# Changing a minibinder against a YgjP-like metallopeptidase

The target is a YgjP-like metallopeptidase domain-containing protein from the Terrabacteria group.

Target sequence: MPSNTKIEVRRSPRRRRTVSAYRDGDTTVVLVPATFSRAEEKRWVGRMLQRLEAREGRRNPGDAELHERALELARRYLDGTELPESVRWVDNQNSRWGSCTPETRTIRISRRVAGMPSWVVDYVLIHELAHLFIPHHGREFWDLVRRYPKAERARGYLEGFSAASRAESDDPCGAGEDEEELDAAEVAFDE

Starting binder sequence: GILFENEFYSIYLNKKGRLVANLKPPAVYVVNKEFMKELREKLGVEVLSRYPSYPEPGSPRAFIYVISDDEDLYDEYVEKIKELIEEWRNR

Predicted structure:
């Protein structure tokens, strides 16, 4: 059945020549210039929804299974109170195991992890799920992650794997690590 | 190209031309749900955060992406990002 996605259109007086859209839970937010006519608004809302759907349709094999596993782990270890909207495998980064964008509730897991033991994959998922609660790797963050009994073992596995693979990552904190595709769209226009 | 940098954060255009802020300790700790909400309101465009997980132990990072192609406003966005980071660091 089609999603019951709600559409929220926000007219921003600060916007001049841009339209943005993103998912926020079961709501799709579309940001338009306050000066748009109703016809312009309707047209651009349709365009932005189509762009978001196209981006979502570029899923890799196995994403559904990964997402389902993330939901199971969130319920089992993190009380099920913050659930991801999207969990996907990504191919494009050698310097990290995953990342989380809390605003869109999206989690990306490096395909390099896919061949590892399931309890290591589970750890990476739990680590990224914890970012839905706590943005930074402080005491509270690790208290959440340690609810997973194999967390320290999984960390050791990943540290060992990274040490063996070091030649593949020259800059663990470097620039360029910001080039992942985001689950948001924006179009600038002239006239 | 780097538009602003100090020892705690930088603001630059990435390879795709997107305006990005990269925050390091201690500035990174200002980034949370409420900070992002205030930033979005201050800039009037969508902003997204990303918290990468690296294989090596290291300092936390947060990346903030300004979802806008209106380059005429980028200098204004840079100044507002700086203002908000410094405001939150003083809370």
């Amino acid at each position: 059945m089609p999603s019951n996605t709600k559409i929220e259109v926000r007219r921003s007086p600060r916007r001049r020549r841009t339209v943005s859209a993103y998912r926020d839970g079961d709501t799709t937010v579309v940001l338009v210039p306050a000066t748009f006519s109703r016809a312009e608004e309707k047209r651009w809302v349709g365009r932005m929804l189509q762009r978001l759907e196209a981006r979502e349709g570029r899923r890799n094999p196995g994403d559904a299974e990964l997402h389902e596993r993330a939901l199971e782990l969130a319920r089992r270890y993190l009380d099920g109170t913050e659930l991801p909207e999207s969990v996907r495998w990504v191919d494009n980064q050698n310097s990290r195991w995953g990342s989380c964008t809390p605003e869109t509730r999206t989690i990306r897991i490096s395909r390099r992890v896919a061949g590892m033991p399931s309890w290591v994959v589970d750890y990476v998922l739990i680590h990224e799920l914890a970012h839905l609660f706590i943005p930074h790797h402080g005491r509270e963050f690790w208290d959440l992650v340690r609810r997973y009994p194999k967390a320290e073992r999984a960390r050791g596995y990943l540290e060992g794997f990274s040490a063996a693979s070091r030649a593949e990552s020259d800059d663990p904190c470097g620039a360029g690590e910001d080039e992942e595709e985001l689950d948001a769209a924006e179009v600038a226009f002239d006239e | 190209g780097i538009l602003f940098e100090n020892e705690f954060y930088s603001i630059y255009l990435n390879k795709k031309g997107r305006l990005v802020a990269n925050l390091k300790p201690p500035a990174v700790y200002v980034v949370n749900k409420e900070f992002m909400k205030e930033l979005r309101e201050k800039l009037g465009v969508e902003v997204l955060s990303r918290y990468p997980s690296y294989p090596e132990p290291g300092s936390p990072r947060a990346f903030i992406y300004v979802i806008s192609d209106d380059e005429d406003l980028y200098d204004e966005y840079v100044e507002k990002i700086k203002e908000l980071i410094e405001e939150w660091r003083n809370r």

Every structure and outcome here is a computed prediction, and nothing has been measured.

## Step 1: Position 56

Q: The starting binder is our first template, meaning the best design so far. What happens when its loop residue Glu56 changes to Gly?

A: Predicted affinity stays about the same, so the template stands. Glu56 forms a salt bridge with the target's Arg166, whereas glycine only grazes the target's Glu159. That bridge appears dispensable, as solvent-exposed ones often are.

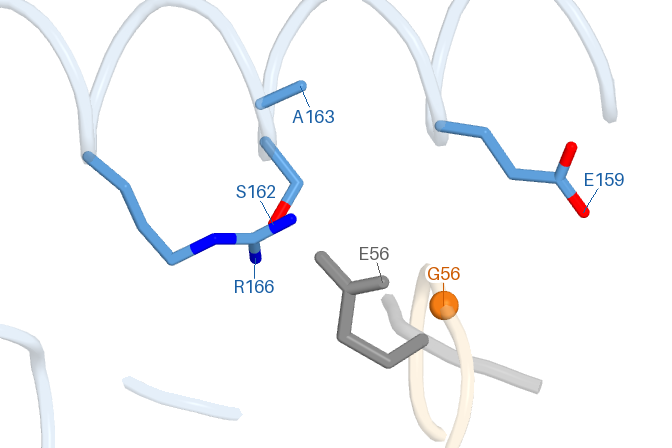
Glu56 to Gly, with the old side chain gray, the new residue orange and the target's residues, including Glu159 and Arg166, blue. Here and below, any dashes link polar atoms that lie close in one sampled model; the text counts only contacts that most of the models share.

## Step 2: Position 63

Q: Does changing Phe63 to Tyr, in the binder's fifth strand, make a difference?

A: The design ranks about level with the template, which is kept. Both rings rest against the target's Asp178, and the added hydroxyl makes no new hydrogen bond to the target.

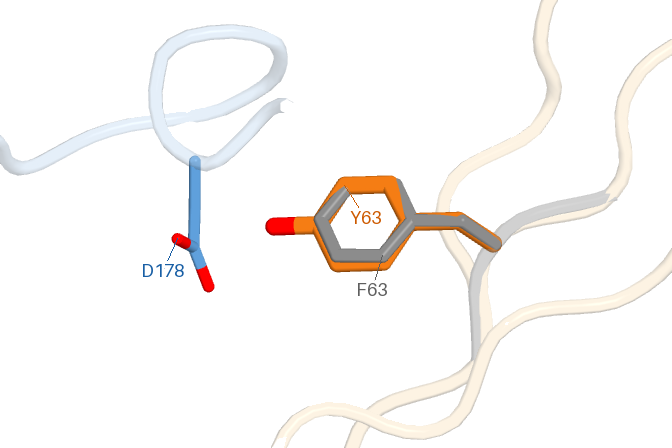
Phe63 to Tyr beside the target's Asp178, with the old binder overlaid on the new pose.

## Step 3: Position 50

Q: What comes of reversing a charge in the binder's fourth strand, Arg50 to Glu?

A: Predicted affinity rises sharply, and this becomes the template. Arginine pairs with the target's Glu180 but also sits near its positively charged Arg96. Glutamate forms salt bridges with both Arg96 and Arg108 of the target, and adds a hydrogen bond to the existing contact with Ser99. Turning repulsion into attraction probably explains the gain.

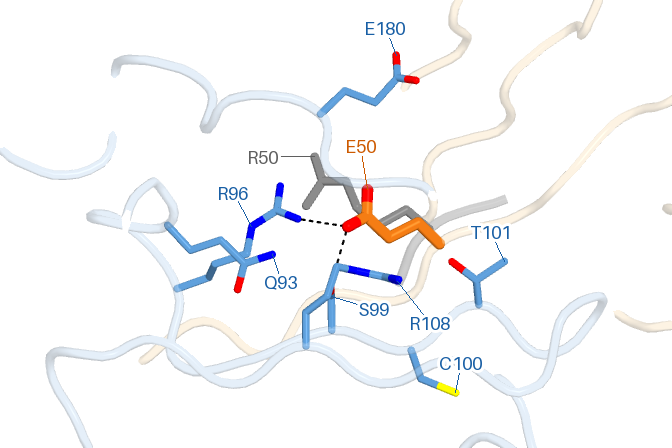
Arg50 to Glu among the target's Arg96, Ser99, Arg108 and Glu180.

## Step 4: Position 61

Q: How does the binder respond to Arg61 to Gln, in a loop?

A: Predicted affinity hardly moves, and the change is set aside. Neither residue holds a lasting contact with the target, so this charge seems to matter little.

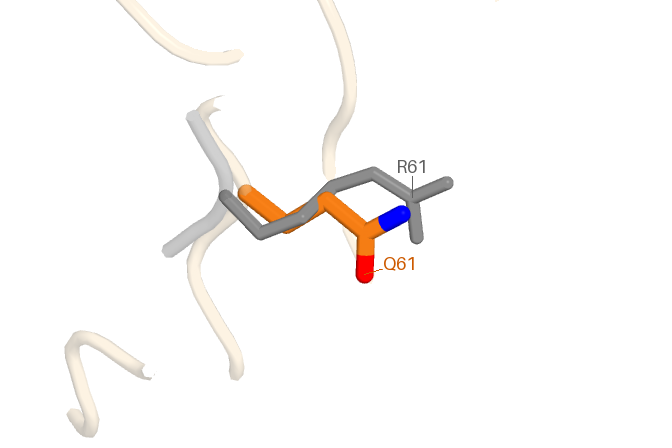
Arg61 to Gln, with no target residue near enough to draw.

## Step 5: Position 65

Q: What follows from Tyr65 to Met, in the binder's fifth strand?

A: This is expected to be a much weaker binder, so the template stays. Tyrosine lies against the target's Glu180 and Leu182, while methionine reaches only Leu182. The binder's Asn14 and Lys16 also lose hydrogen bonds to Glu180. A flexible chain may support this patch less well than a flat ring.

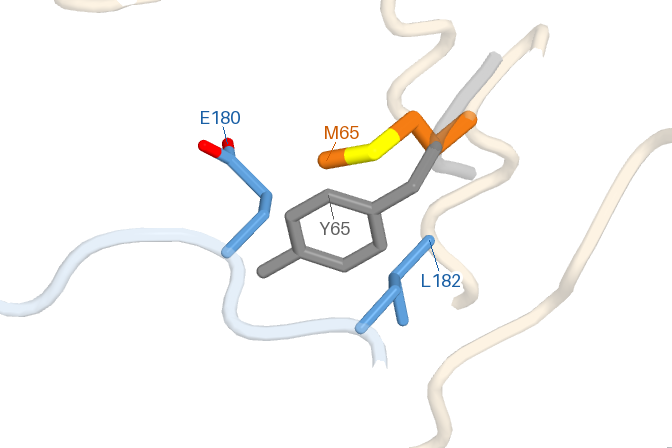
Tyr65 to Met near the target's Glu180 and Leu182.

## Step 6: Position 46

Q: Does shortening a binder loop residue, Glu46 to Asp, matter?

A: Predicted affinity is essentially unchanged, and Glu46 remains. Both acids lean on the target's Tyr22. Aspartate also touches the target's Leu31, with no evident benefit.

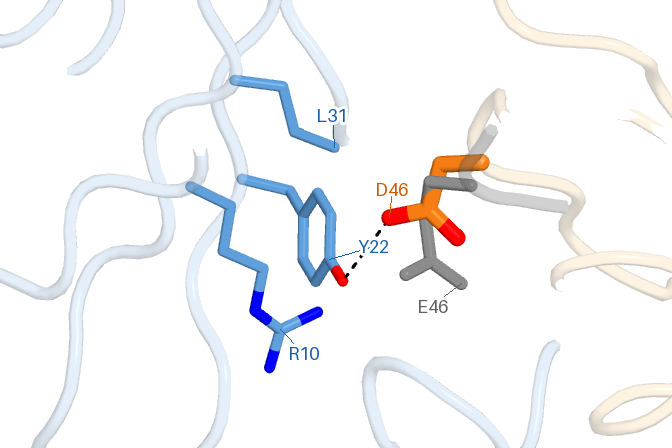
Glu46 to Asp beside the target's Tyr22 and Leu31.

## Step 7: Position 50

Q: What about the same shortening in the binder's fourth strand, Glu50 to Asp?

A: Predicted affinity falls, so the template keeps glutamate. Aspartate retains the salt bridges to the target's Arg96 and Arg108 and the hydrogen bond to Ser99, and adds one to the backbone of Cys100. However, it no longer nestles against Ser99. Glutamate's extra carbon may allow a closer fit and better bridge geometry.

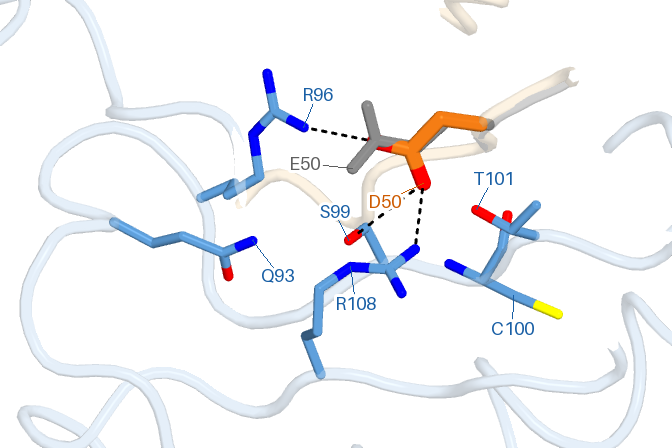
Glu50 to Asp among the target's Arg96, Ser99, Cys100 and Arg108.

## Step 8: Positions 18 and 73

Q: How does the binder fare with Arg18 to Lys in its third strand and Leu73 to Asn in its third helix?

A: It ranks much as before, and neither change is kept. Arg18 forms salt bridges with the target's Glu180 and Glu186, while lysine merely brushes Glu186. Either residue at 73 only skims the target's Arg14. Those bridges seem to contribute little, although the two changes could offset each other.

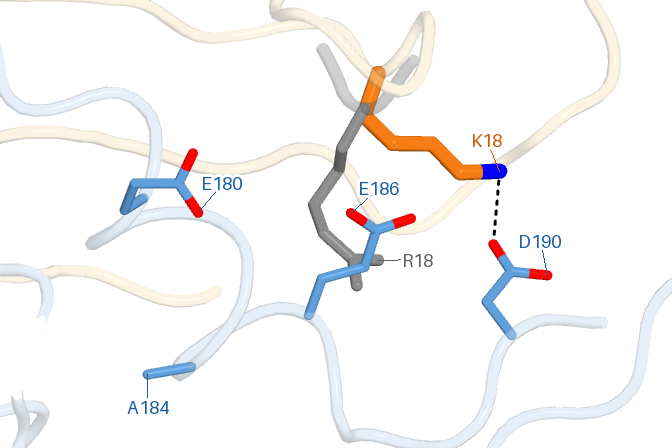
Arg18 to Lys near the target's Glu180 and Glu186.

## Step 9: Position 53

Q: What is the effect of Ser53 to Glu, in the binder's fourth strand?

A: Predicted affinity is lower, and serine stays. Both residues pair backbone to backbone with the target's Trp97 and Gly98 and hydrogen-bond to His127. Glutamate adds contacts with the target's Tyr123 and Trp97 but loses serine's hydrogen bond to Glu128, and the binder's Val31 loses its bond to the target's His136. A larger, negative side chain probably fits poorly so near Glu128.

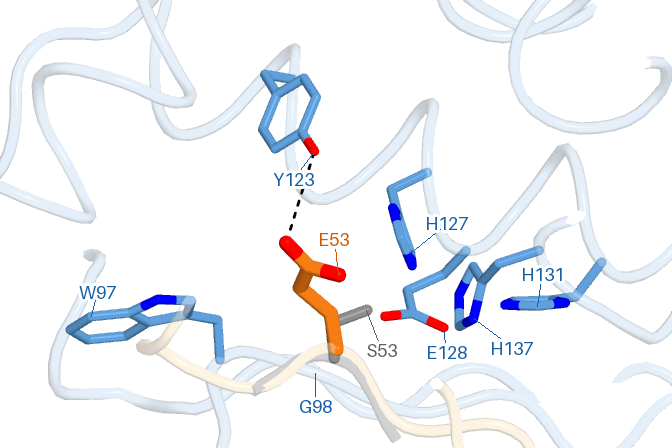
Ser53 to Glu among the target's Trp97, Gly98, Tyr123, His127 and Glu128.

## Step 10: Position 60

Q: What does Pro60 to Asp do in the binder loop following that strand?

A: The design is expected to be a stronger binder and becomes the template. Proline simply rests on the target's His137. Aspartate keeps that contact and hydrogen-bonds to both the histidine's side chain and its backbone, which likely accounts for the gain. The binder's Tyr51 also picks up a contact with the target's His136.

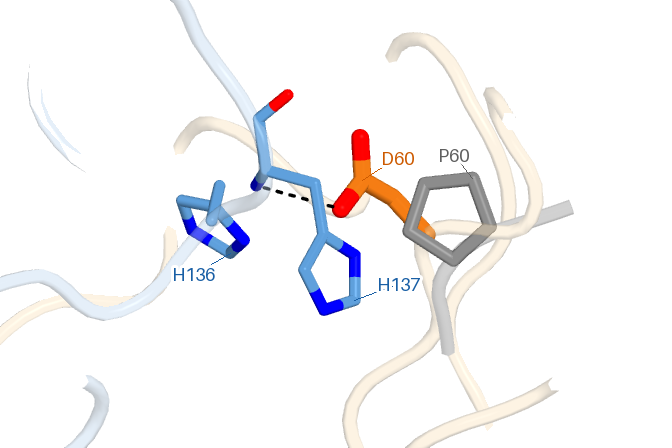
Pro60 to Asp beside the target's His136 and His137.

## Step 11: Positions 18 and 63

Q: What happens with Arg18 to Asn and Phe63 to Glu, in the binder's third and fifth strands?

A: The pair ranks lower and is dropped. Asparagine gives up arginine's salt bridges with the target's Glu180 and Glu186. Glu63 gains one with the target's Arg96, which phenylalanine scarcely reaches. Step 8 lost the same Arg18 bridges without penalty, so their loss is an incomplete explanation, and neither change can be blamed alone.

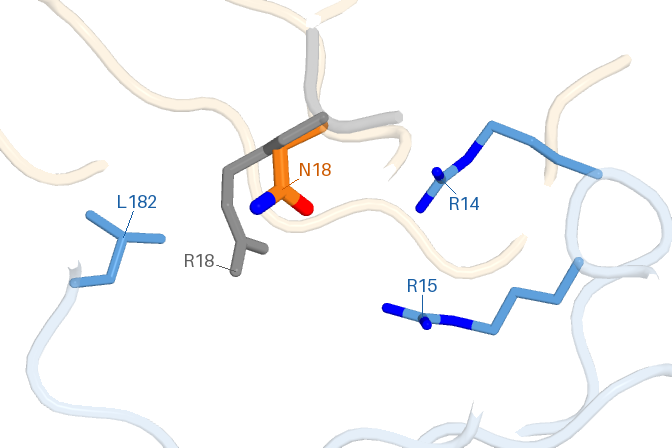
Arg18 to Asn with the target's Arg14, Arg15 and Leu182, and the old binder overlaid on the new pose.

## Step 12: Positions 12 and 75

Q: Do Tyr12 to Phe, in the binder's second strand, and Asp75 to Glu, in its third helix, alter the prediction?

A: Predicted affinity holds roughly steady, as does the template. Neither position contacts the target consistently, before or after. The binder's Ile67 and Asp70 lose hydrogen bonds to the target's Arg15 and Arg16, apparently at little cost.

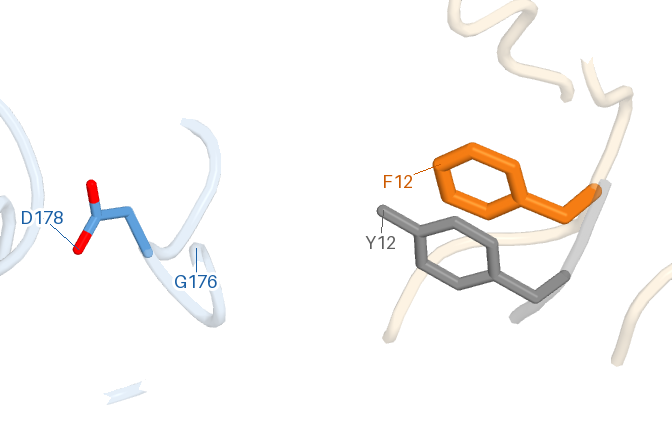
Tyr12 to Phe near the target's Gly176 and Asp178.

## Step 13: Positions 52 and 65

Q: What results from Pro52 to Gly and Tyr65 to His, in the binder's fourth and fifth strands?

A: Predicted affinity is higher, and both changes enter the template. Proline lies against the target's Arg96, whereas glycine's backbone hydrogen-bonds to the target's His127 and His137. The binder's neighboring Ser53 gains bonds to the target's Gly98 and Glu128 while losing one to His127. His65 keeps a ring against the target's Leu182 but gives up Glu180.

Glycine's flexibility may let the strand settle more closely, but neither change is tested alone, so the credit belongs to the pair.

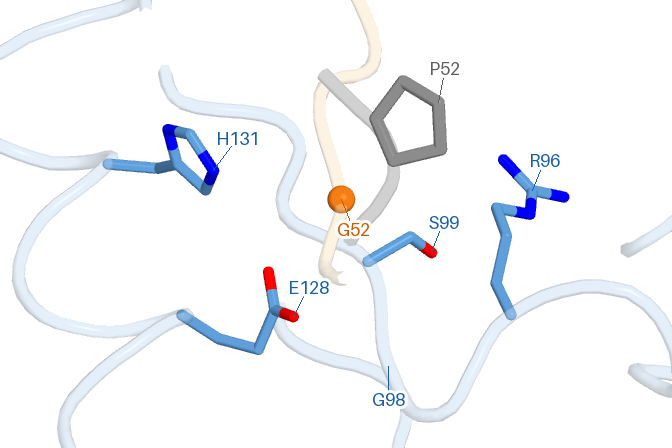
Pro52 to Gly near the target's Arg96, Gly98, Ser99, Glu128 and His131.

## Step 14: Position 54

Q: The binder's loop residue Tyr54 sits beside the target's Arg96, so what does Tyr54 to Glu do?

A: Predicted affinity falls, and tyrosine is retained. Its ring lies against Arg96, while glutamate makes only glancing contacts nearby and no salt bridge. The binder shifts position, and its Gly52 and Ser59 lose hydrogen bonds to the target's His137. The ring's broad surface seems more useful here than an opposite charge.

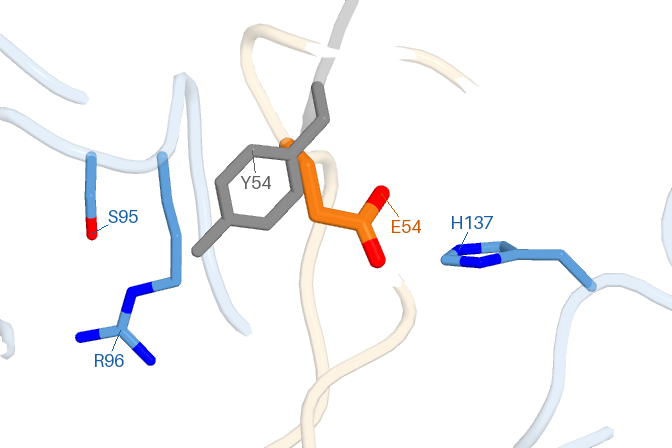
Tyr54 to Glu near the target's Ser95, Arg96 and His137.

## Step 15: Position 49

Q: How does Ser49 to Tyr, in the binder's fourth strand, turn out?

A: The design ranks far lower and is not kept. Serine hydrogen-bonds through its backbone to the target's Thr101 and Glu103, and through its hydroxyl to Glu103. With tyrosine, no reliable placement of the binder emerges, so its contacts cannot be read. The ring may be too bulky for this spot.

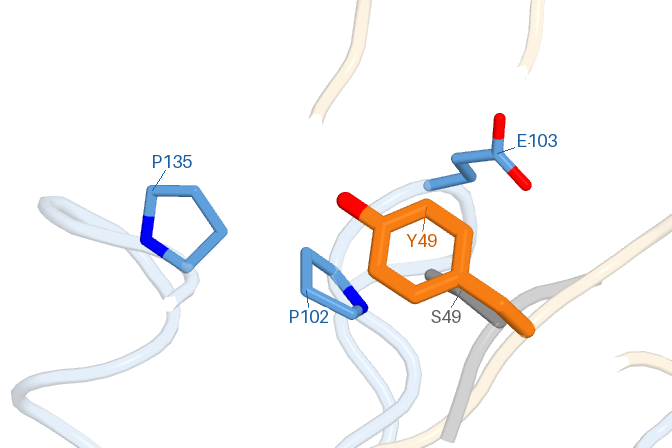
Ser49 to Tyr with the target's Pro102, Glu103 and Pro135.

## Step 16: Position 89

Q: What about Arg89 to Leu, near the end of the binder's third helix?

A: A weaker binder is expected, so Arg89 stays. Neither residue has a stable contact with the target. Elsewhere, the binder's Pro57 and Ser59 lose touch with the target's Glu159 and His137, respectively, but the contacts do not explain why this distant change matters.

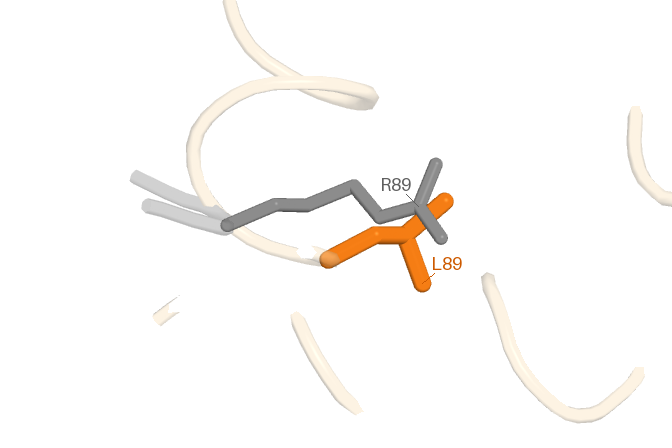
Arg89 to Leu, with no target residue within drawing range.

## Step 17: Position 49

Q: What happens when the binder's Ser49 changes to Val?

A: Predicted affinity is lower, leaving the template as it is. Valine preserves the backbone hydrogen bonds to the target's Thr101 and Glu103 but has no hydroxyl to offer Glu103. A new salt bridge from the binder's Arg40 to Glu103 does not compensate. Together with step 15, this suggests the position needs a small hydrogen-bond donor.

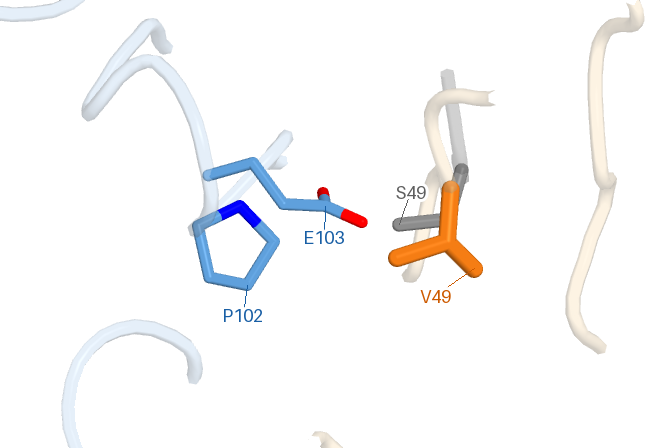
Ser49 to Val beside the target's Pro102 and Glu103.

## Step 18: Position 60

Q: What does lengthening a binder loop residue, Asp60 to Glu, do?

A: This design ranks lower, and aspartate remains. Glutamate still touches and hydrogen-bonds to the side chain of the target's His137, but loses the bond to its backbone. The binder also moves, and its Val28 loses a hydrogen bond to the target's His136. Aspartate's shorter reach probably suits bonding to both parts of His137 at once.

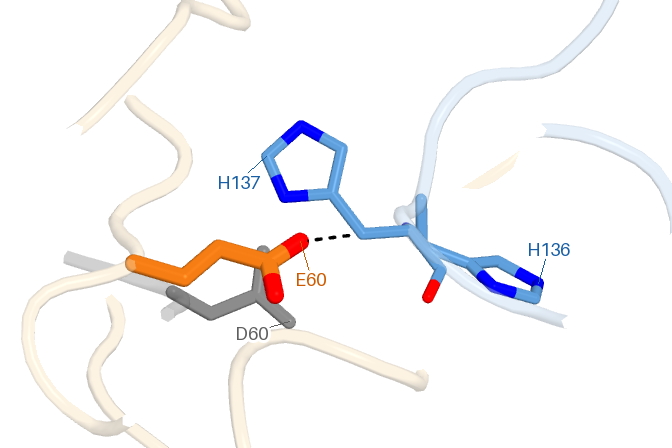
Asp60 to Glu beside the target's His136 and His137.

## What the target wants

The best design is the template from step 13, carrying Arg50 to Glu, Pro52 to Gly, Pro60 to Asp and Tyr65 to His. Its predicted affinity is far higher than the starting binder's, and its interface is modelled with confidence.

Final binder sequence: GILFENEFYSIYLNKKGRLVANLKPPAVYVVNKEFMKELREKLGVEVLSEYGSYPEPGSDRAFIHVISDDEDLYDEYVEKIKELIEEWRNR

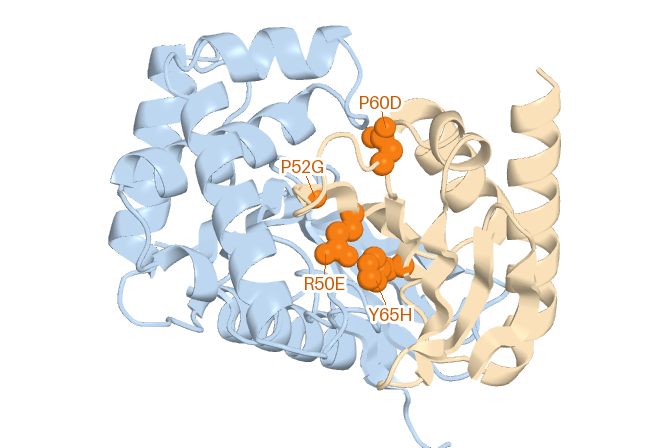
The final complex, with the target pale blue, the binder pale orange and the side chains that differ from the start as orange spheres.

The binder's fourth strand carries the modelled interface, with Tyr51 and Ser53 pairing with the target's backbone at Trp97, Gly98 and Cys100. Along it, the predictions favor small hydroxyl-bearing side chains at 49 and 53, facing the target's Glu103 and Glu128, and glutamate at 50, between the target's Arg96 and Arg108.

Beyond the strand, they favor an aromatic ring at binder position 54, against the target's Arg96, and aspartate at 60, against His137. A ring seems preferred at 65, on the target's Leu182, with His65 and Gly52 supported only as a pair.

The predictions argue against larger side chains at binder positions 49 and 53, positive charge at 50, glutamate at 54, methionine at 65 and leucine at 89. Length matters as well as charge: glutamate is favored over aspartate at 50, and the reverse holds at 60.